Designing a minibinder against a DUF2730 family protein

The target is a DUF2730 family protein from Hyphomicrobiales.

Target sequence: MDPQFFKDWGGIIATFISIGSVIYAWLTAGSRANTEALGKLTGRIDEMEAGLLEMKAEIKHLPDEKALTQLKLELAEMRGVFGRMEENISSMSRTVHRVEEYLLKKGTN

Starting binder: LKKLIKQLKKAYEGFEEVEEILEDLYEQVEEAPSDGDPEEKKELKESLETNIKTAKKNMKTLSKMVKSLEKYL

Predicted starting complex, target first:
């Protein structure tokens, strides 16, 4: 097997896996706790924060000082936005819990 | 850079999934019997609507971040 074929086929599979992951998650949302899906989103936001820190370290090696300064400003803004998104997810999680309890009350009591 | 863009796209997909979950829950609350609890049902529907709008706004913000970072590629 040629490693190039694995690489090309892997790229196509990764694209369909990304689309399929959204569809799969949507189809399984009705059979899984909605809190788990919100927890996965929080984990993805945390991964983005880690990636932001890695990128700050990498940009020290950029040759253009002006572009580096602009990129640093954009990354700092993004970190603030990520914090707001985490707060939004926490609020969504609380609402989802209230709705799930409400629906259980209607279905079991 | 390219890794961060990939992670932003994954977060976009996450909020899309959450938006779908919230819309499904909204429909379930709407279909639930409302006898004895019209205020709670109304409050939950309003909270879900706000969350759906927030998820859509976050998706727009993530899309803008991707476009902003792509200019450095």
């Amino acid at each position: 097997m040629d490693p190039q074929f694995f690489k090309d086929w892997g790229g196509i599979i990764a694209t369909f896996i990304s689309i399929g992951s959204v569809i799969y998650a949507w189809l399984t949302a009705g059979s899984r706790a909605n809190t788990e899906a919100l927890g996965k989103l929080t984990g993805r936001i945390d991964e983005m924060e880690a990636g932001l820190l890695e990128m700050k370290a990498e940009i020290k090696h950029l040759p253009d000082e002006k572009a580096l300064t602009q990129l640093k400003l954009e990354l700092a803004e993004m970190r603030g936005v990520f914090g707001r998104m985490e707060e939004n997810i926490s609020s969504m999680s609380r609402t989802v819990h209230r709705v799930e309890e409400y629906l259980l009350k209607k279905g079991t009591n | 850079l390219k890794k961060l863009i990939k992670q932003l796209k994954k977060a976009y997909e996450g909020f899309e999934e959450v938006e779908e979950i919230l819309e499904d829950l909204y429909e379930q609350v709407e279909e639930a019997p409302s006898d004895g609890d019209p205020e709670e049902k109304k409050e939950l529907k309003e909270s879900l609507e706000t969350n759906i709008k927030t998820a859509k706004k976050n998706m727009k913000t993530l899309s803008k971040m991707v476009k902003s970072l792509e200019k450095y590629l």

Every structure and outcome here is a computed prediction, with no binding measurements behind it.

Problem. In the binder's first helix, Gly14 grazes target Leu41 and Arg44, Glu17 grazes target Ala37, and Leu22 grazes target Met92 and Val96. Are G14R, E17Q and L22K bad news for binding?

Solution. Yes, the prediction is far worse than for the starting design, which remains the incumbent. No reliable pose emerges. Positive charges near the target's arginine and hydrophobic residues may be unwelcome, but no swap is tested alone.

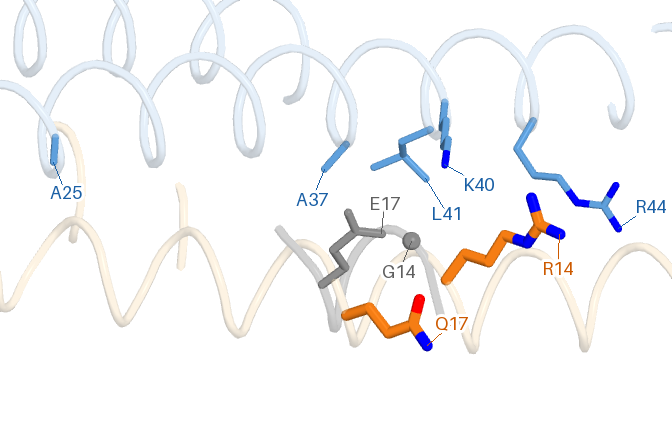
G14R and E17Q near target Ala37, Leu41 and Arg44, with old side chains gray, new ones orange and target residues blue. Each close-up shows one of several predicted models, with close polar atoms joined by dashes; the text follows the consensus of the predictions, so the two can differ.

Problem. Binder Leu25 rests against target Val96 and Val99, Glu43 forms a salt bridge with target Arg98, and Ser68 hydrogen-bonds to target Glu74. Should a variant with L25V, E43R and S68L bind worse?

Solution. Yes, it is predicted to be worse than the incumbent. Its pose is uncertain, so shorter hydrophobic reach, charge repulsion and a lost hydrogen bond are only possible causes.

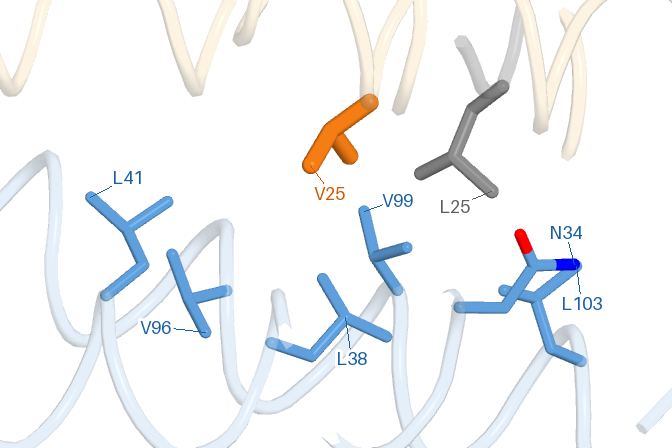
L25V near target Val96, Val99 and Leu103.

Problem. Binder Gln28 touches target Leu103, and Val29 touches target Val99 and Tyr102. Asp37, in the binder's loop, hydrogen-bonds to that tyrosine and pairs with target Lys106. Do Q28L, V29E and D37W strengthen the hold?

Solution. No, predicted binding gets much weaker, with no trustworthy pose. Adding charge at a hydrophobic contact while removing the aspartate could explain it.

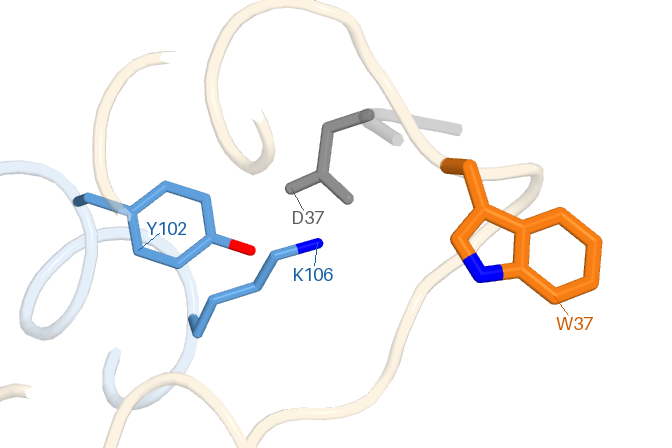
D37W, laid onto the earlier design's pose, with target Tyr102 and Lys106.

Problem. Binder Lys3 pairs with target Glu54, the backbone of Pro33 hydrogen-bonds to target Lys106, and Ser68 bonds to target Glu74. Do K3E, P33M and S68N make a weaker binder?

Solution. Yes, weaker in the prediction. The placement is too uncertain to read contacts from, though facing like charges or a looser loop might contribute.

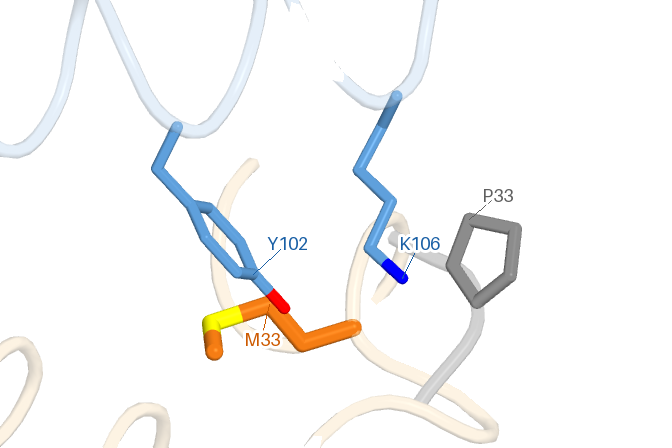
P33M, laid onto the earlier design's pose, with target Tyr102 and Lys106.

Problem. Met65, in the binder's second helix, lies against target Met78, Val81 and Phe82. Does the M65F variant bind more tightly?

Solution. Yes, it is predicted to bind more tightly and becomes the incumbent. The ring meets target Glu77, Met78 and Val81, while binder Gln7 gains a hydrogen bond to the backbone of target Glu47. A broad, rigid side chain probably covers this mostly hydrophobic patch better.

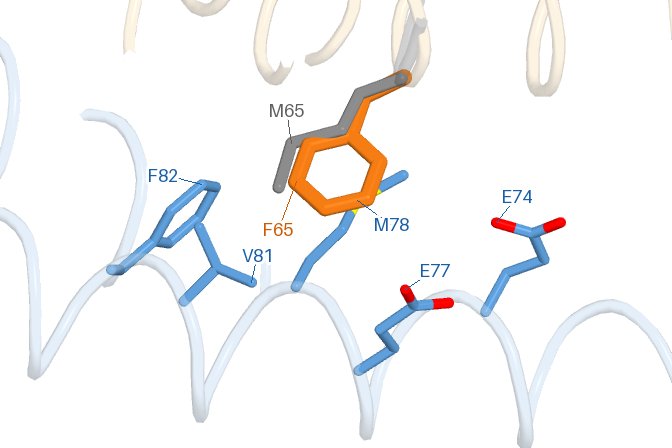
M65F with target Glu77, Met78, Val81 and Phe82.

Problem. Tyr72, near the binder's end, leans on target Leu71. Is Y72H likely to harm binding?

Solution. No, it is predicted to be neutral and is not kept. Histidine hydrogen-bonds to target Glu74, perhaps making up for the lost packing.

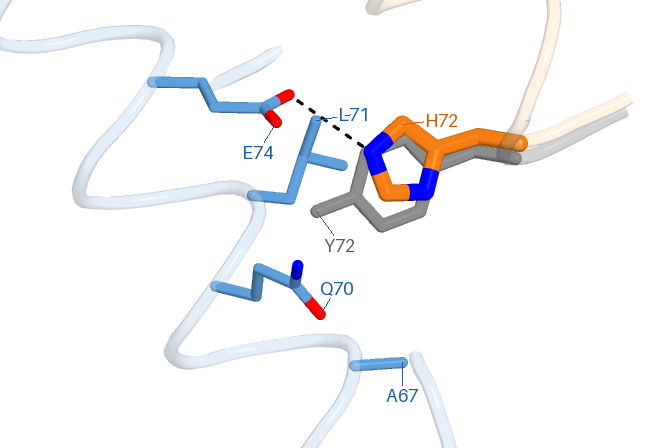
Y72H with target Leu71 and Glu74.

Problem. Binder Leu1 touches target Met55, Lys10 makes a backbone hydrogen bond with target Arg44, and Leu48 sits against target Thr95 and Val99. Are L1Y, K10R and L48A bad news?

Solution. Yes, predicted binding worsens. The tyrosine also reaches target Leu71, and the arginine pairs with target Glu47 while nearing the like charge of target Arg44. The alanine only brushes target Thr95, so lost hydrophobic packing is a plausible, unproven cause.

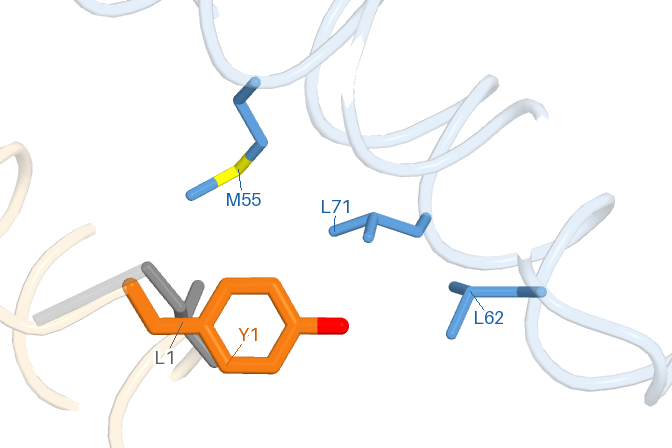
L1Y with target Met55, Leu62 and Leu71.

Problem. Binder Leu1 still rests on target Met55. Should the L1M variant bind worse than the incumbent?

Solution. No, it is expected to bind better, and we keep it. Methionine touches the same partner, and farther away binder Phe15 gains contact with target Met92. The local contacts do not explain the improvement.

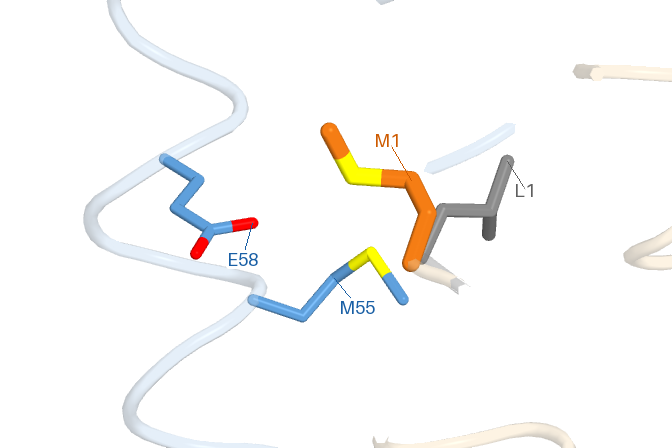
L1M with target Met55 and Glu58.

Problem. Binder Thr54 lies against target Asn88 and Met92. Does T54D strengthen the hold?

Solution. No, predicted binding stays roughly where it was, and threonine stays too. Aspartate touches only target Asn88, while binder Asn51 gains a hydrogen bond to target Ser91, possibly offsetting the loss.

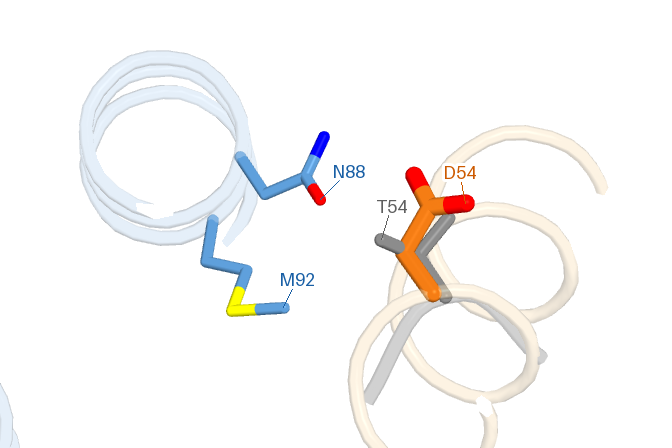
T54D with target Asn88 and Met92.

Problem. Binder Ser68 hydrogen-bonds to target Glu74. Does S68R make a weaker binder?

Solution. No, computed binding is essentially unchanged, so the incumbent stands. Arginine forms a salt bridge with target Glu77 instead, apparently an even trade.

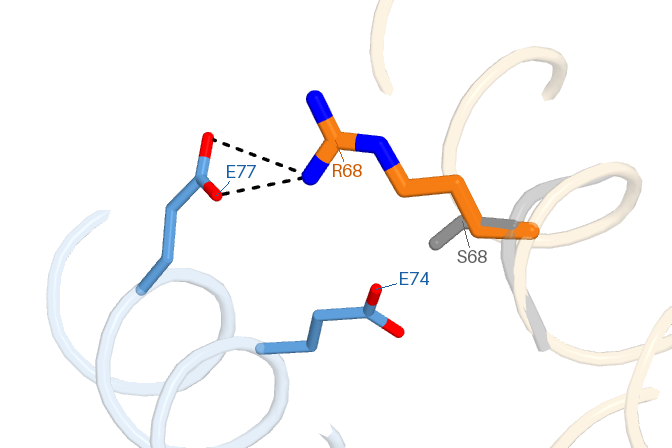
S68R with target Glu74 and Glu77.

Problem. Leu69, in the binder's second helix, rests on target Met78. Does the L69P variant bind more tightly?

Solution. No, it is predicted to bind far less tightly. Proline makes no lasting target contact, and binder Gln7 and Ser68 lose hydrogen bonds to the target. Lacking a backbone amide hydrogen, proline probably disrupts the helix as well as removing the packing.

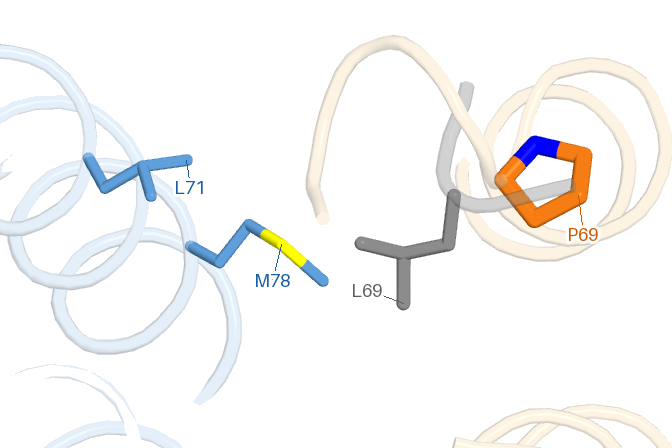
L69P with target Leu71 and Met78.

Problem. Binder Lys10 lies against target Arg44 with a backbone hydrogen bond, Ala11 touches target Met48, and Glu43 now has no stable partner. Are K10R, A11G and E43S likely to be harmful?

Solution. No, they are predicted to help, and all are carried forward. The arginine keeps lysine's contacts and adds a salt bridge to target Glu47, despite the like charge of target Arg44. Glycine skims target Leu41, Arg44 and Met48, serine skims target Arg98, and binder Phe15 gains target Ile45. The bridge may help, but K10R also belonged to a losing step, and no swap can take sole credit.

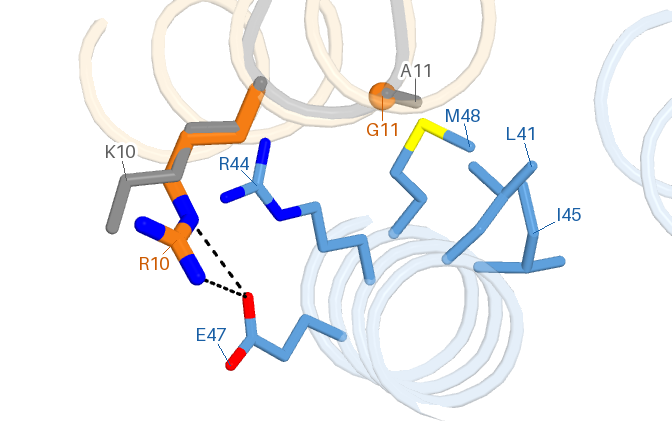
K10R and A11G with target Leu41, Arg44, Ile45, Glu47 and Met48.

Problem. Binder Arg10 contacts target Arg44 and Glu47, Glu40 touches target Tyr102 and pairs with target Lys105, and Tyr72 leans on target Leu71. Are R10M, E40N and Y72V bad news?

Solution. Yes, the predicted binding is worse. Methionine keeps the contacts with target Arg44, but both salt bridges disappear, asparagine only grazes target Arg98 and Tyr102, and valine loses touch. Any of these losses could matter.

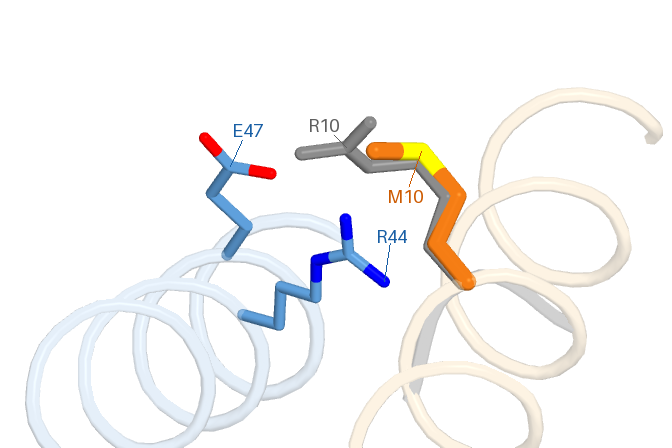
R10M with target Arg44 and Glu47.

Problem. Binder Lys57 has no regular target contact, Ser68 bonds to target Glu74, and Tyr72 touches target Leu71. Should a variant with K57Q, S68R and Y72H bind worse?

Solution. No, it is predicted to bind better and becomes the incumbent. Glutamine also has no steady partner, arginine pairs with target Glu77, and histidine touches target Leu71 while bonding to target Glu74. S68R and Y72H were each neutral alone in earlier designs. Together they may succeed because histidine replaces the bond serine gives up, though K57Q could contribute.

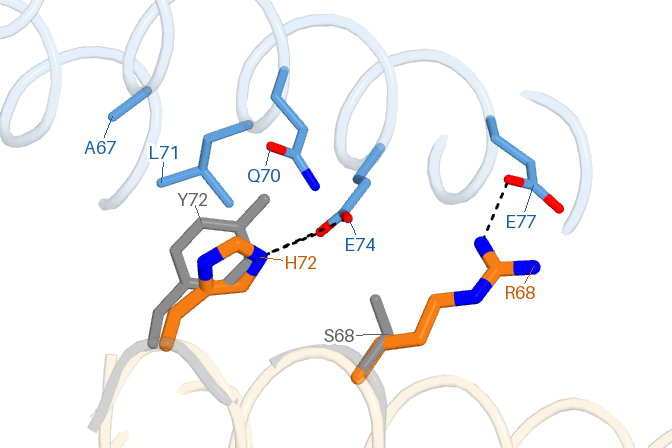
Y72H and S68R with target Leu71, Glu74 and Glu77.

Problem. Binder Met1 touches target Met55, Leu4 nestles among target Met48, Gly51, Leu52 and Met55, and His72 contacts target Leu71 and Glu74. Do M1V, L4W and H72V strengthen the hold?

Solution. No, computed binding gets much weaker. Neither valine keeps a stable contact, and tryptophan leaves target Met48 and Leu52 for Glu54 and Glu58. Binder Gln7 and Arg10 also lose packing. The valines may be too short and the ring too bulky.

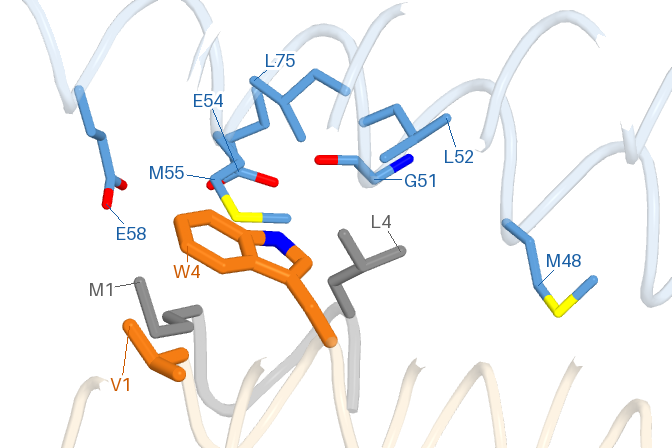
L4W and M1V with target Met48, Leu52, Glu54, Met55 and Glu58.

Problem. Binder Glu40 touches target Tyr102 and pairs with target Lys105. Does E40D make a weaker binder?

Solution. No, predicted binding is about the same, and glutamate is retained. The shorter aspartate loses the salt bridge and only skims the tyrosine, to which binder Asp37 no longer hydrogen-bonds. These contacts seem dispensable here.

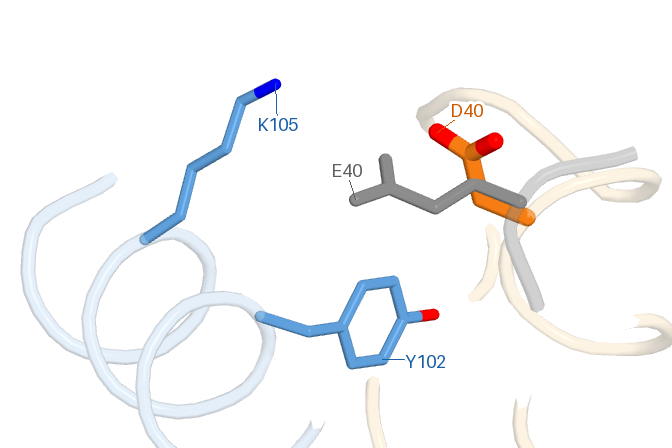
E40D with target Tyr102 and Lys105.

The best design carries L1M, K10R, A11G, E43S, K57Q, M65F, S68R and Y72H. It is predicted to bind far better than the start, with a confidently modelled interface.

Final binder: MKKLIKQLKRGYEGFEEVEEILEDLYEQVEEAPSDGDPEEKKSLKESLETNIKTAKQNMKTLSKFVKRLEKHL

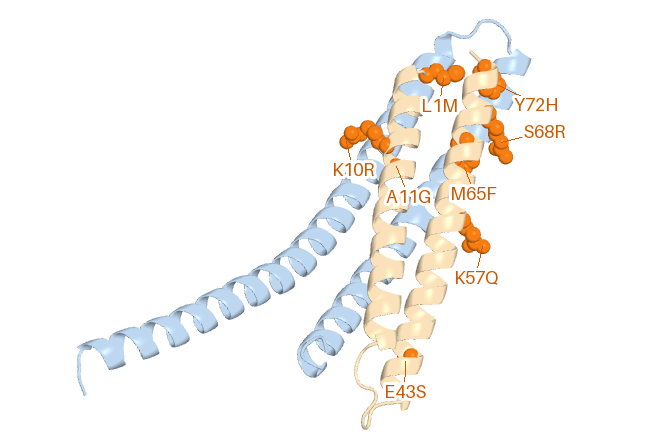
The final complex, with the target pale blue, the binder pale orange and side chains that differ from the start as orange spheres.

What does this target want? The predictions favor a long hydrophobic face across the binder's helices. Binder Met1 and Leu4 cover target Met55, Leu8 meets target Met48 and Phe82, and Phe15 meets target Leu41, Ile45, Met85 and Ile89. Binder Leu25, Val29, Leu44 and Leu48 surround target Val99, while Phe65 and Leu69 cover target Met78. Methionine at binder position 1 and phenylalanine at 65 have the clearest support, since each helps alone.

Around that face, the predictions favor complementary polar groups, on evidence from combined swaps: binder Arg10 for target Glu47, Arg68 for target Glu77, and His72 for target Glu74. Binder positions 40 and 54 tolerate aspartate. The predictions disfavor proline at binder position 69 and, less certainly, shrinking hydrophobic contacts, adding charge to the hydrophobic face, reversing charges in salt bridges, or placing tryptophan at position 4.